User: How does this nanobody sit on its target, an HMA domain-containing protein from Neisseriaceae?
Target: MAQTRLTASGVSSQADVDKIVTAGEAVAGARFVNVKLDDGTVVVTHSDDFNVEDFKTALKAAGYPAV
Starting nanobody: QVQLQESGGGLVQAGGSLRLSCAASGNTSNIVRSGWYRQAPGKERELVAGISSGGSTNYADSVKGRFTISRDNAKNTVYLQMNSLKPEDTAVYYCAVLDELDPDIGLFYDYWGQGTQVTVSS

Model: All structures and binding outcomes here are computed from models, not measured. Numbering is sequential along each chain.

The nanobody's CDR3 lies across the target's strands, with L98 and F108 against target F32 and V43 respectively, and D110 forming a salt bridge with target R31. On the helical side, nanobody R33 and Y37 engage target E25, while S56 reaches target Q14. Each mutant is built on and compared with the reference, the best design so far, initially this one.

User: What does S56H/G106Y do?

Model: The predicted effect is negative. In the reference, S56 in CDR2 hydrogen-bonds to target Q14, and the backbone of G106 in CDR3 to target Q3. Both side chains grow, but the mutant has no reliable placement, so neither can be singled out.

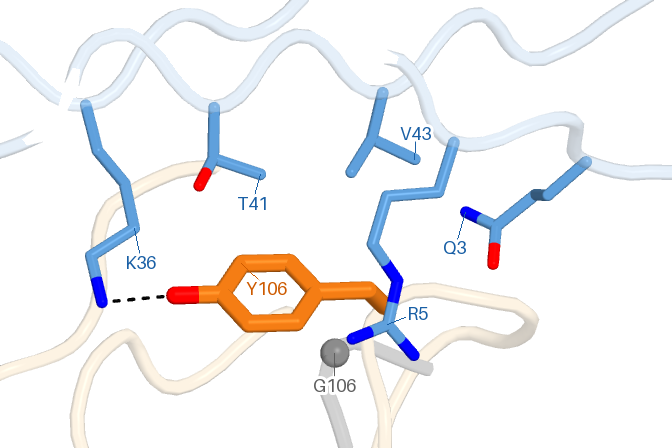
G106Y near target Q3, R5 and V43, with the old side chain gray, the new one orange and target residues blue. Throughout, dashed lines are the polar contacts of just the one model drawn; the text goes by what most predictions agree on, which may be fewer bonds.

User: And R33Y/S34G, in CDR1?

Model: Its predicted effect is negative. Nanobody R33 forms a salt bridge with target E25 and rests on target F32, which nanobody S34 only grazes. The mutant's pose is uncertain. Losing the positive charge may matter, as may the flexibility glycine adds.

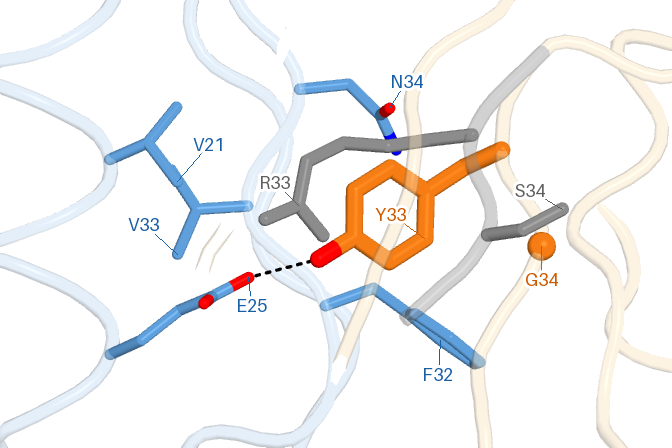
R33Y/S34G near target E25, F32 and N34.

User: What about V32L/Y109I?

Model: This pair has a negative predicted effect. Nanobody V32 in CDR1 brushes target N34, and Y109 in CDR3 leans on target M1. The mutant finds no dependable pose, which these modest contacts do not explain.

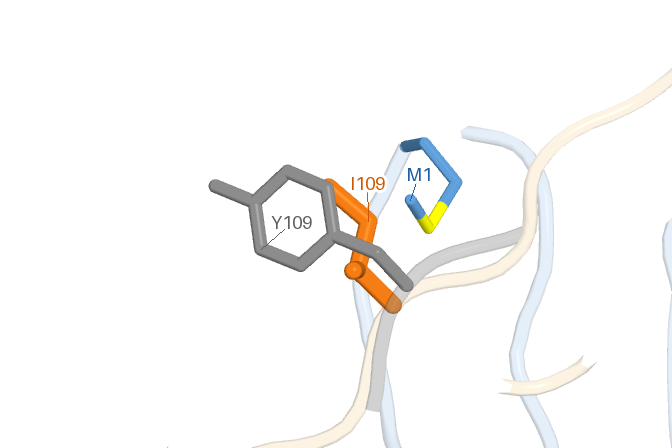
Y109I beside target M1.

User: How does D110E fare?

Model: The predicted effect is negative, and no clear binding pose emerges. In the reference, D110 pairs with target R31, hydrogen-bonds to target T45 and touches target M1 and F32. Glutamate keeps the charge but is one carbon longer, suggesting that this site needs the right reach too.

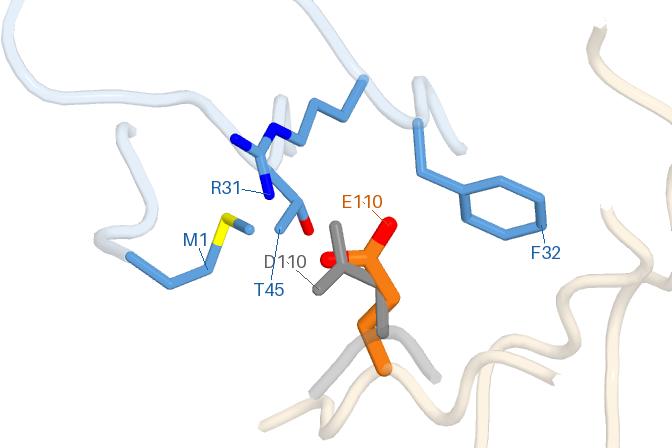
D110E among target M1, R31, F32 and T45.

User: What happens with T57N/L98W?

Model: Together they have a negative predicted effect. T57 in CDR2 hardly meets target D18, whereas L98 nestles against target F32 and N34. Tryptophan may be too bulky there, though with two mutations and an unresolved pose, that is a guess.

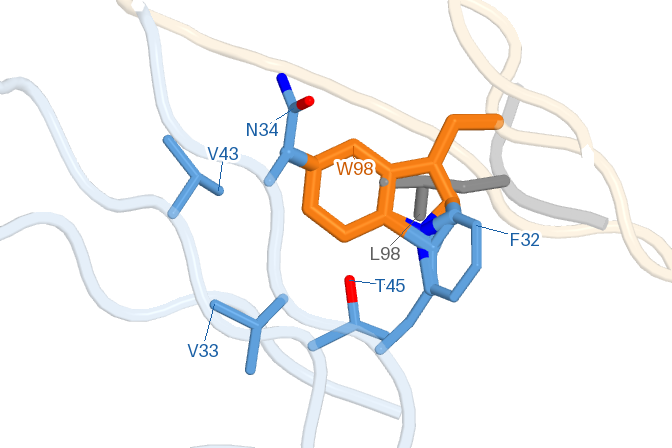
L98W near target F32, N34 and V43.

User: And L98V/G106P?

Model: Here the predicted effect is negative, with no trustworthy pose. Valine shortens the side chain that meets target F32 and N34. Proline restricts the backbone where G106 hydrogen-bonds to target Q3, and it has no amide hydrogen to donate. Either could be responsible.

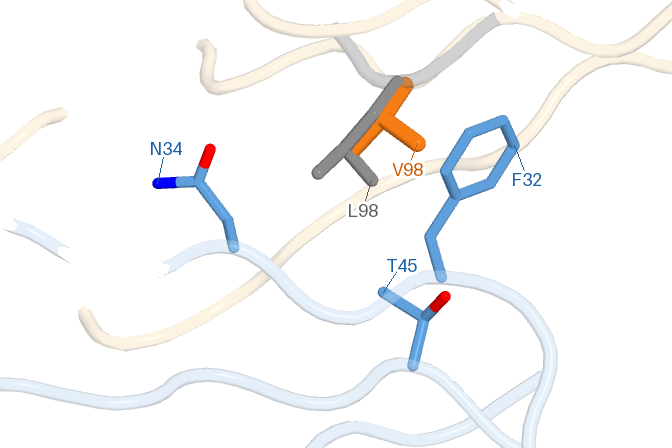
L98V near target F32 and N34, with the mutant overlaid on the reference pose.

User: What does G106Y/Y109R do?

Model: The predicted effect is strongly positive, and this mutant becomes the reference. Y106 keeps the backbone bond to target Q3, lays its ring against target R5, K36, T41 and V43, and hydrogen-bonds to target D39. R109 gives up the old contact with target M1 and has no consistent partner.

Elsewhere, S56 gains a hydrogen bond to target D18, I105 loses its backbone bond to target R5, and nanobody E44 approaches the like-charged target D49. Tyrosine covering the strands is an appealing explanation, but G106Y also appears in the unfavorable S56H/G106Y, so the credit belongs to the pair.

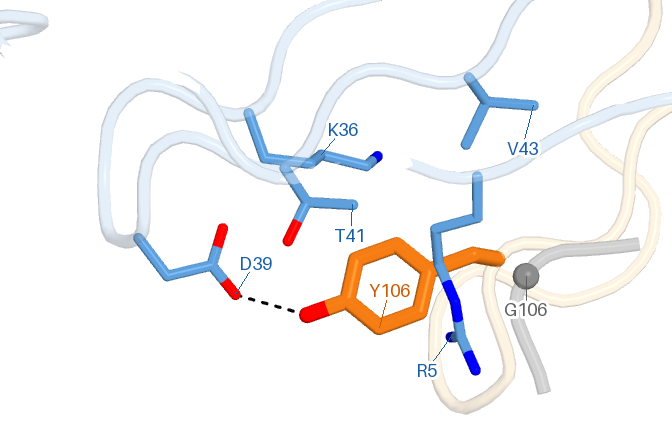
G106Y among target R5, K36, D39, T41 and V43.

User: What about S56H alone?

Model: It has a strongly negative predicted effect. Serine's hydrogen bond to target D18 disappears, and histidine simply rests against target Q14. The E44 approach to target D49 also goes. In this setting, the ring's contact apparently fails to repay the lost bond.

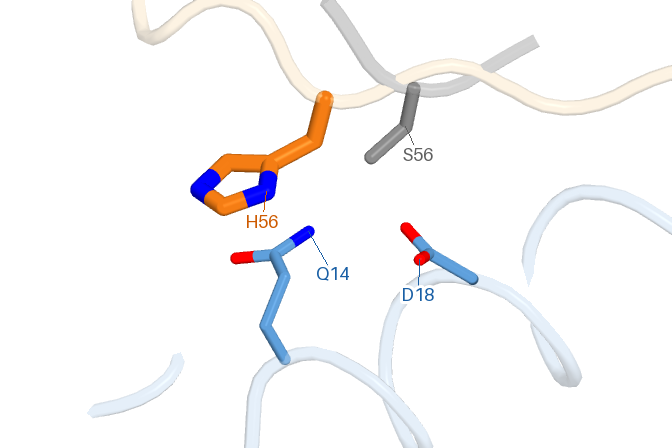
S56H near target Q14 and D18.

User: How does N58K/D110R fare?

Model: Strongly negative is the predicted effect, and the pose is undetermined. N58 in CDR2 touches target T22 and hydrogen-bonds to target E25, while D110 pairs with target R31. Arginine at 110 would face another positive charge, a plausible penalty, though the lysine may contribute.

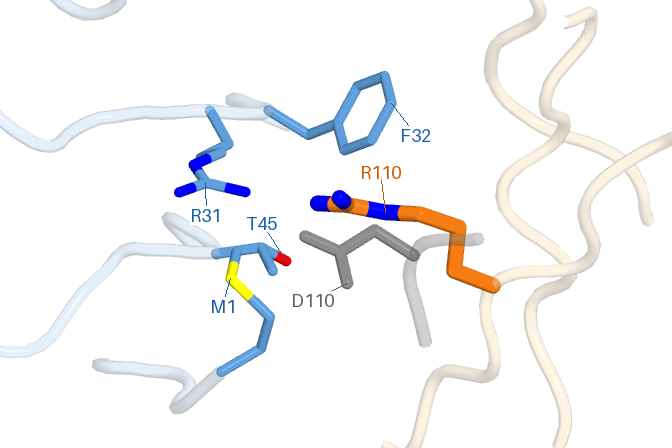
D110R near target R31, F32 and T45.

User: And S34L/Y106F?

Model: The predicted effect is strongly negative. Phenylalanine lacks the hydroxyl available to bond with target D39, and leucine adds bulk where nanobody S34 skims target F32. The mutant cannot be placed reliably, and the pairing leaves the hydroxyl's own value unknown.

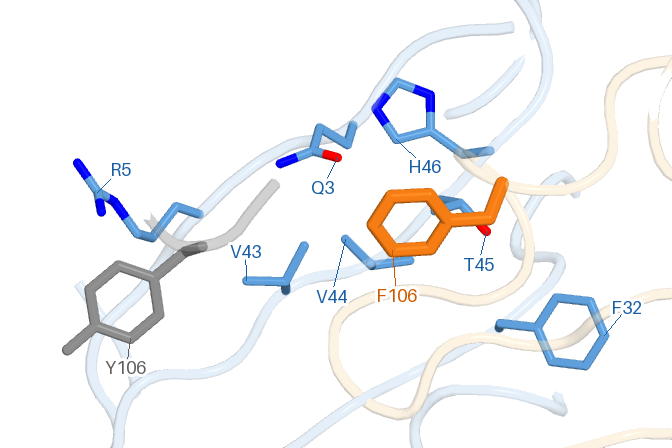
Y106F near target Q3, R5 and V43, with the mutant overlaid on the reference pose.

User: What happens with S56L?

Model: This mutation's predicted effect is strongly negative. Leucine touches target D18 and V21 but cannot reproduce serine's hydrogen bond to D18. Farther away, I105 regains its backbone bond to target R5, while Y106 loses its bond to target Q3 and D110 its salt bridge to target R31. As with S56H, contact alone seems a poor substitute for bonding to the aspartate.

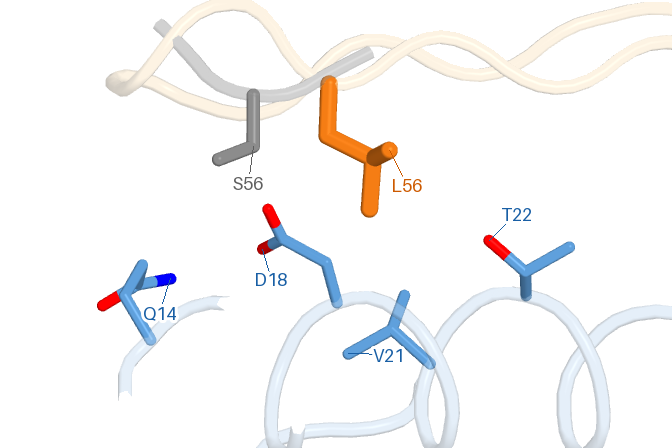
S56L near target Q14, D18 and V21.

User: What about I105Q?

Model: The predicted effect is positive, making this the new reference. Both isoleucine and glutamine only graze target R5, so contacts do not explain the gain. A polar side chain may simply suit this seemingly exposed part of CDR3.

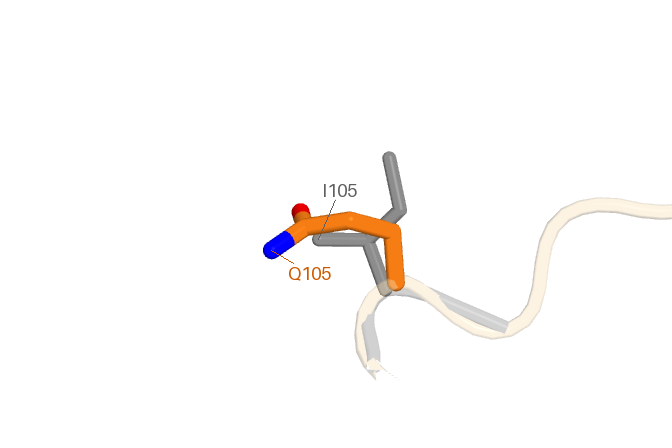
I105Q, with no target residue close enough to be drawn.

User: And G35P/R109G?

Model: For this pair, the predicted effect is strongly negative. Nanobody G35 in CDR1 lies lightly against target F32, and R109 touches target M1 in the current reference. The mutant has no settled pose. Proline stiffens the backbone and glycine loosens it, so either might disturb the binding surface's shape.

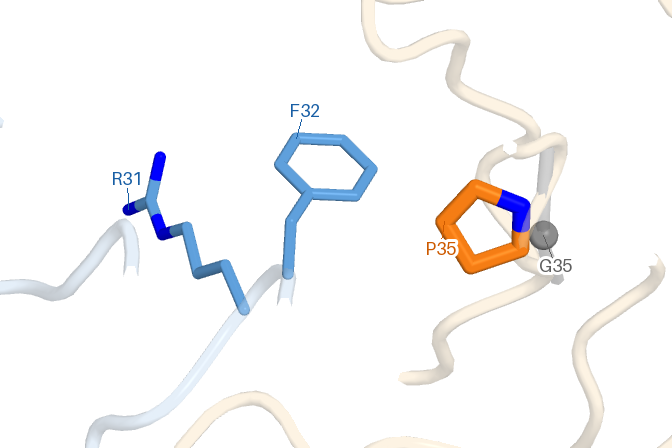
G35P near target R31 and F32.

User: How does R33T/F108M fare?

Model: Its predicted effect is strongly negative, and the nanobody shifts. T33 still touches target F32 but loses arginine's salt bridge to target E25. F108 has a backbone bond to target Q3 and lies against target N34 and V43, whereas M108 meets target M1 and F32 instead. Y37 also loses its bond to the backbone of target R31, and S56 its bond to target D18. The two original side chains may jointly hold the pose.

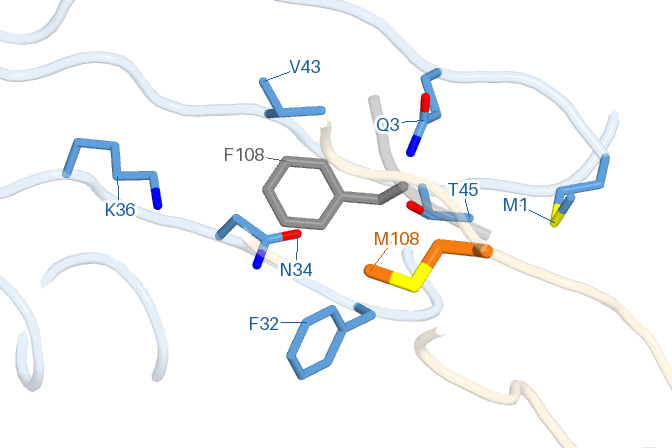
F108M near target M1, F32, N34 and V43.

User: What does R33G/F108Q do?

Model: The predicted effect is strongly negative, with no convincing pose. Glycine removes the charge facing target E25, and glutamine puts a polar group where a ring covers target V43. Both losses are plausible causes, but they cannot be separated.

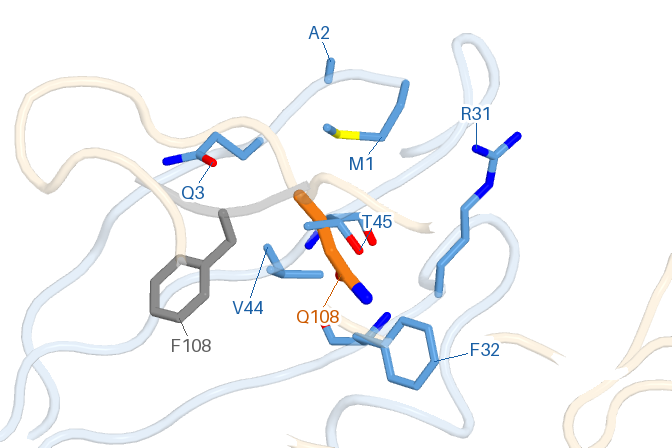
F108Q near target Q3 and F32, with the mutant overlaid on the reference pose.

User: What about S56H/N58L?

Model: The pair has a positive predicted effect and becomes the reference. Where serine bonds only to target D18, H56 now touches and hydrogen-bonds to both target Q14 and D18. Position 58 trades asparagine's contacts with target T22 and E25 for leucine's with target D18 and V21. Nanobody Y37 moves from target R31 to bond with target E25, and R33 gains a bond to the backbone of target V33.

S56H alone is unfavorable in the earlier background, where it does not bond to D18. Leucine may help seat the histidine against the helix, although N58L is never tested alone and I105Q is now present too.

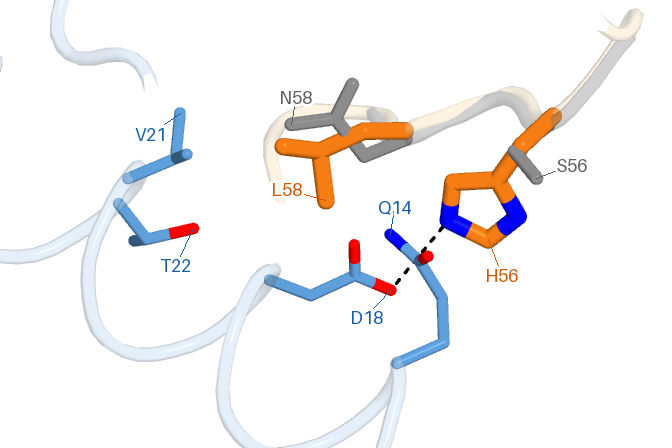
S56H/N58L near target Q14, D18, V21 and T22, with the previous nanobody overlaid on the new pose.

User: And E100L/F108V?

Model: A strongly negative effect is predicted. E100 in CDR3 forms a salt bridge with target K36, which leucine cannot do, and valine offers target N34 and V43 less surface than F108. With the pose in doubt, either loss could account for it.

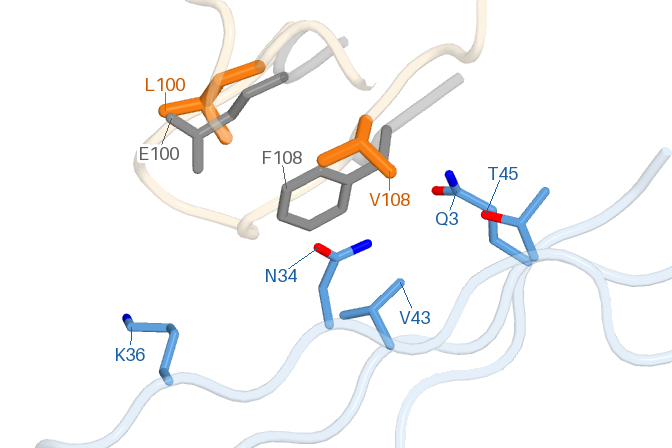
E100L/F108V near target N34, K36 and V43.

User: What happens with R33K/D110Y?

Model: The predicted effect is strongly negative, and the mutant lacks a credible pose. Lysine keeps the charge but may not bridge target E25 and the backbone of target V33 as arginine does. Tyrosine removes the charge paired with target R31 and adds bulk near target T45, consistent with the other replacements of D110.

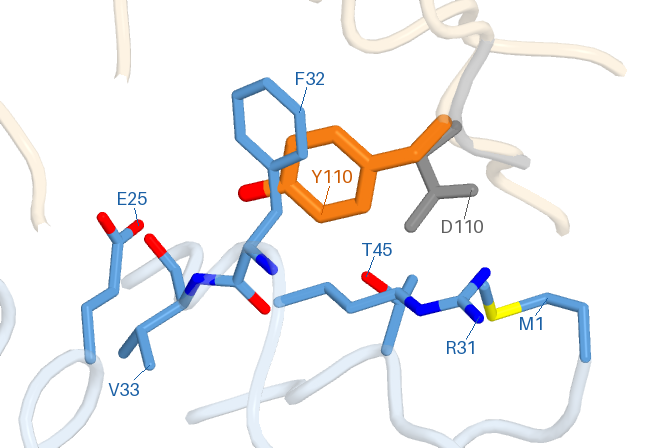
D110Y near target R31, F32 and T45, with the mutant overlaid on the reference pose.

User: How does L98P/F108H fare?

Model: These mutations have a strongly negative predicted effect. L98 and F108 flank target N34, reaching target F32 and V43 respectively. Proline could distort CDR3, and histidine is more polar than phenylalanine, but the uncertain pose cannot show which matters.

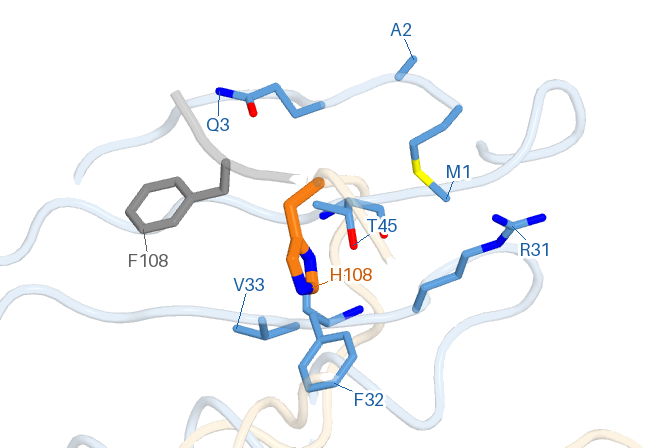
F108H near target Q3 and F32, with the mutant overlaid on the reference pose.

User: Which design comes out best overall?

Model: The one carrying S56H/N58L/I105Q/G106Y/Y109R. Its predicted binding is far better than the starting design's, and its interface is modeled with confidence.
Final nanobody: QVQLQESGGGLVQAGGSLRLSCAASGNTSNIVRSGWYRQAPGKERELVAGISSGGHTLYADSVKGRFTISRDNAKNTVYLQMNSLKPEDTAVYYCAVLDELDPDQYLFRDYWGQGTQVTVSS

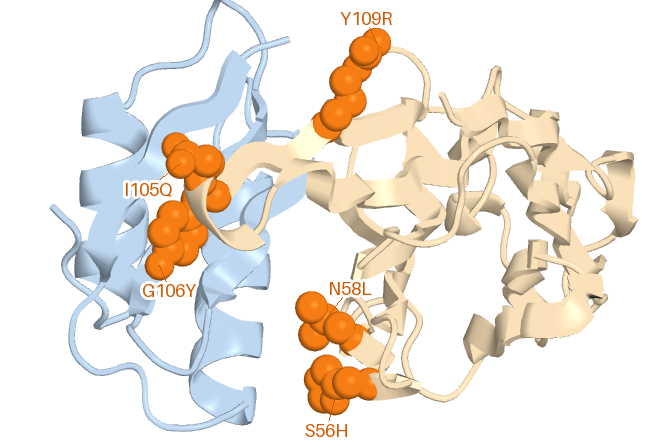
The final complex, with the target pale blue, the nanobody pale orange and side chains that differ from the start as orange spheres.

User: So what does this target want from a binder?

Model: On the target's strands, the predictions favor hydrophobic and aromatic cover: nanobody L98 and F108 over target F32, N34 and V43, and Y106, introduced with R109, reaching toward target D39. The backbones at 106 and 108 bond to target Q3. Opposite charges surround this patch, with nanobody R33 facing target E25, D110 facing target R31, and E100 facing target K36.

On the helix, they favor a residue at 56 that hydrogen-bonds to target D18, either serine or histidine accompanied by L58 against target V21. At the peripheral position 105, glutamine is preferred to isoleucine.

The predictions argue against lengthening D110, even with its charge intact, and against bulk at 56 without the bond to D18. They also disfavor replacing R33, L98 or F108 and introducing proline at the interface, though that evidence comes entirely from paired mutations.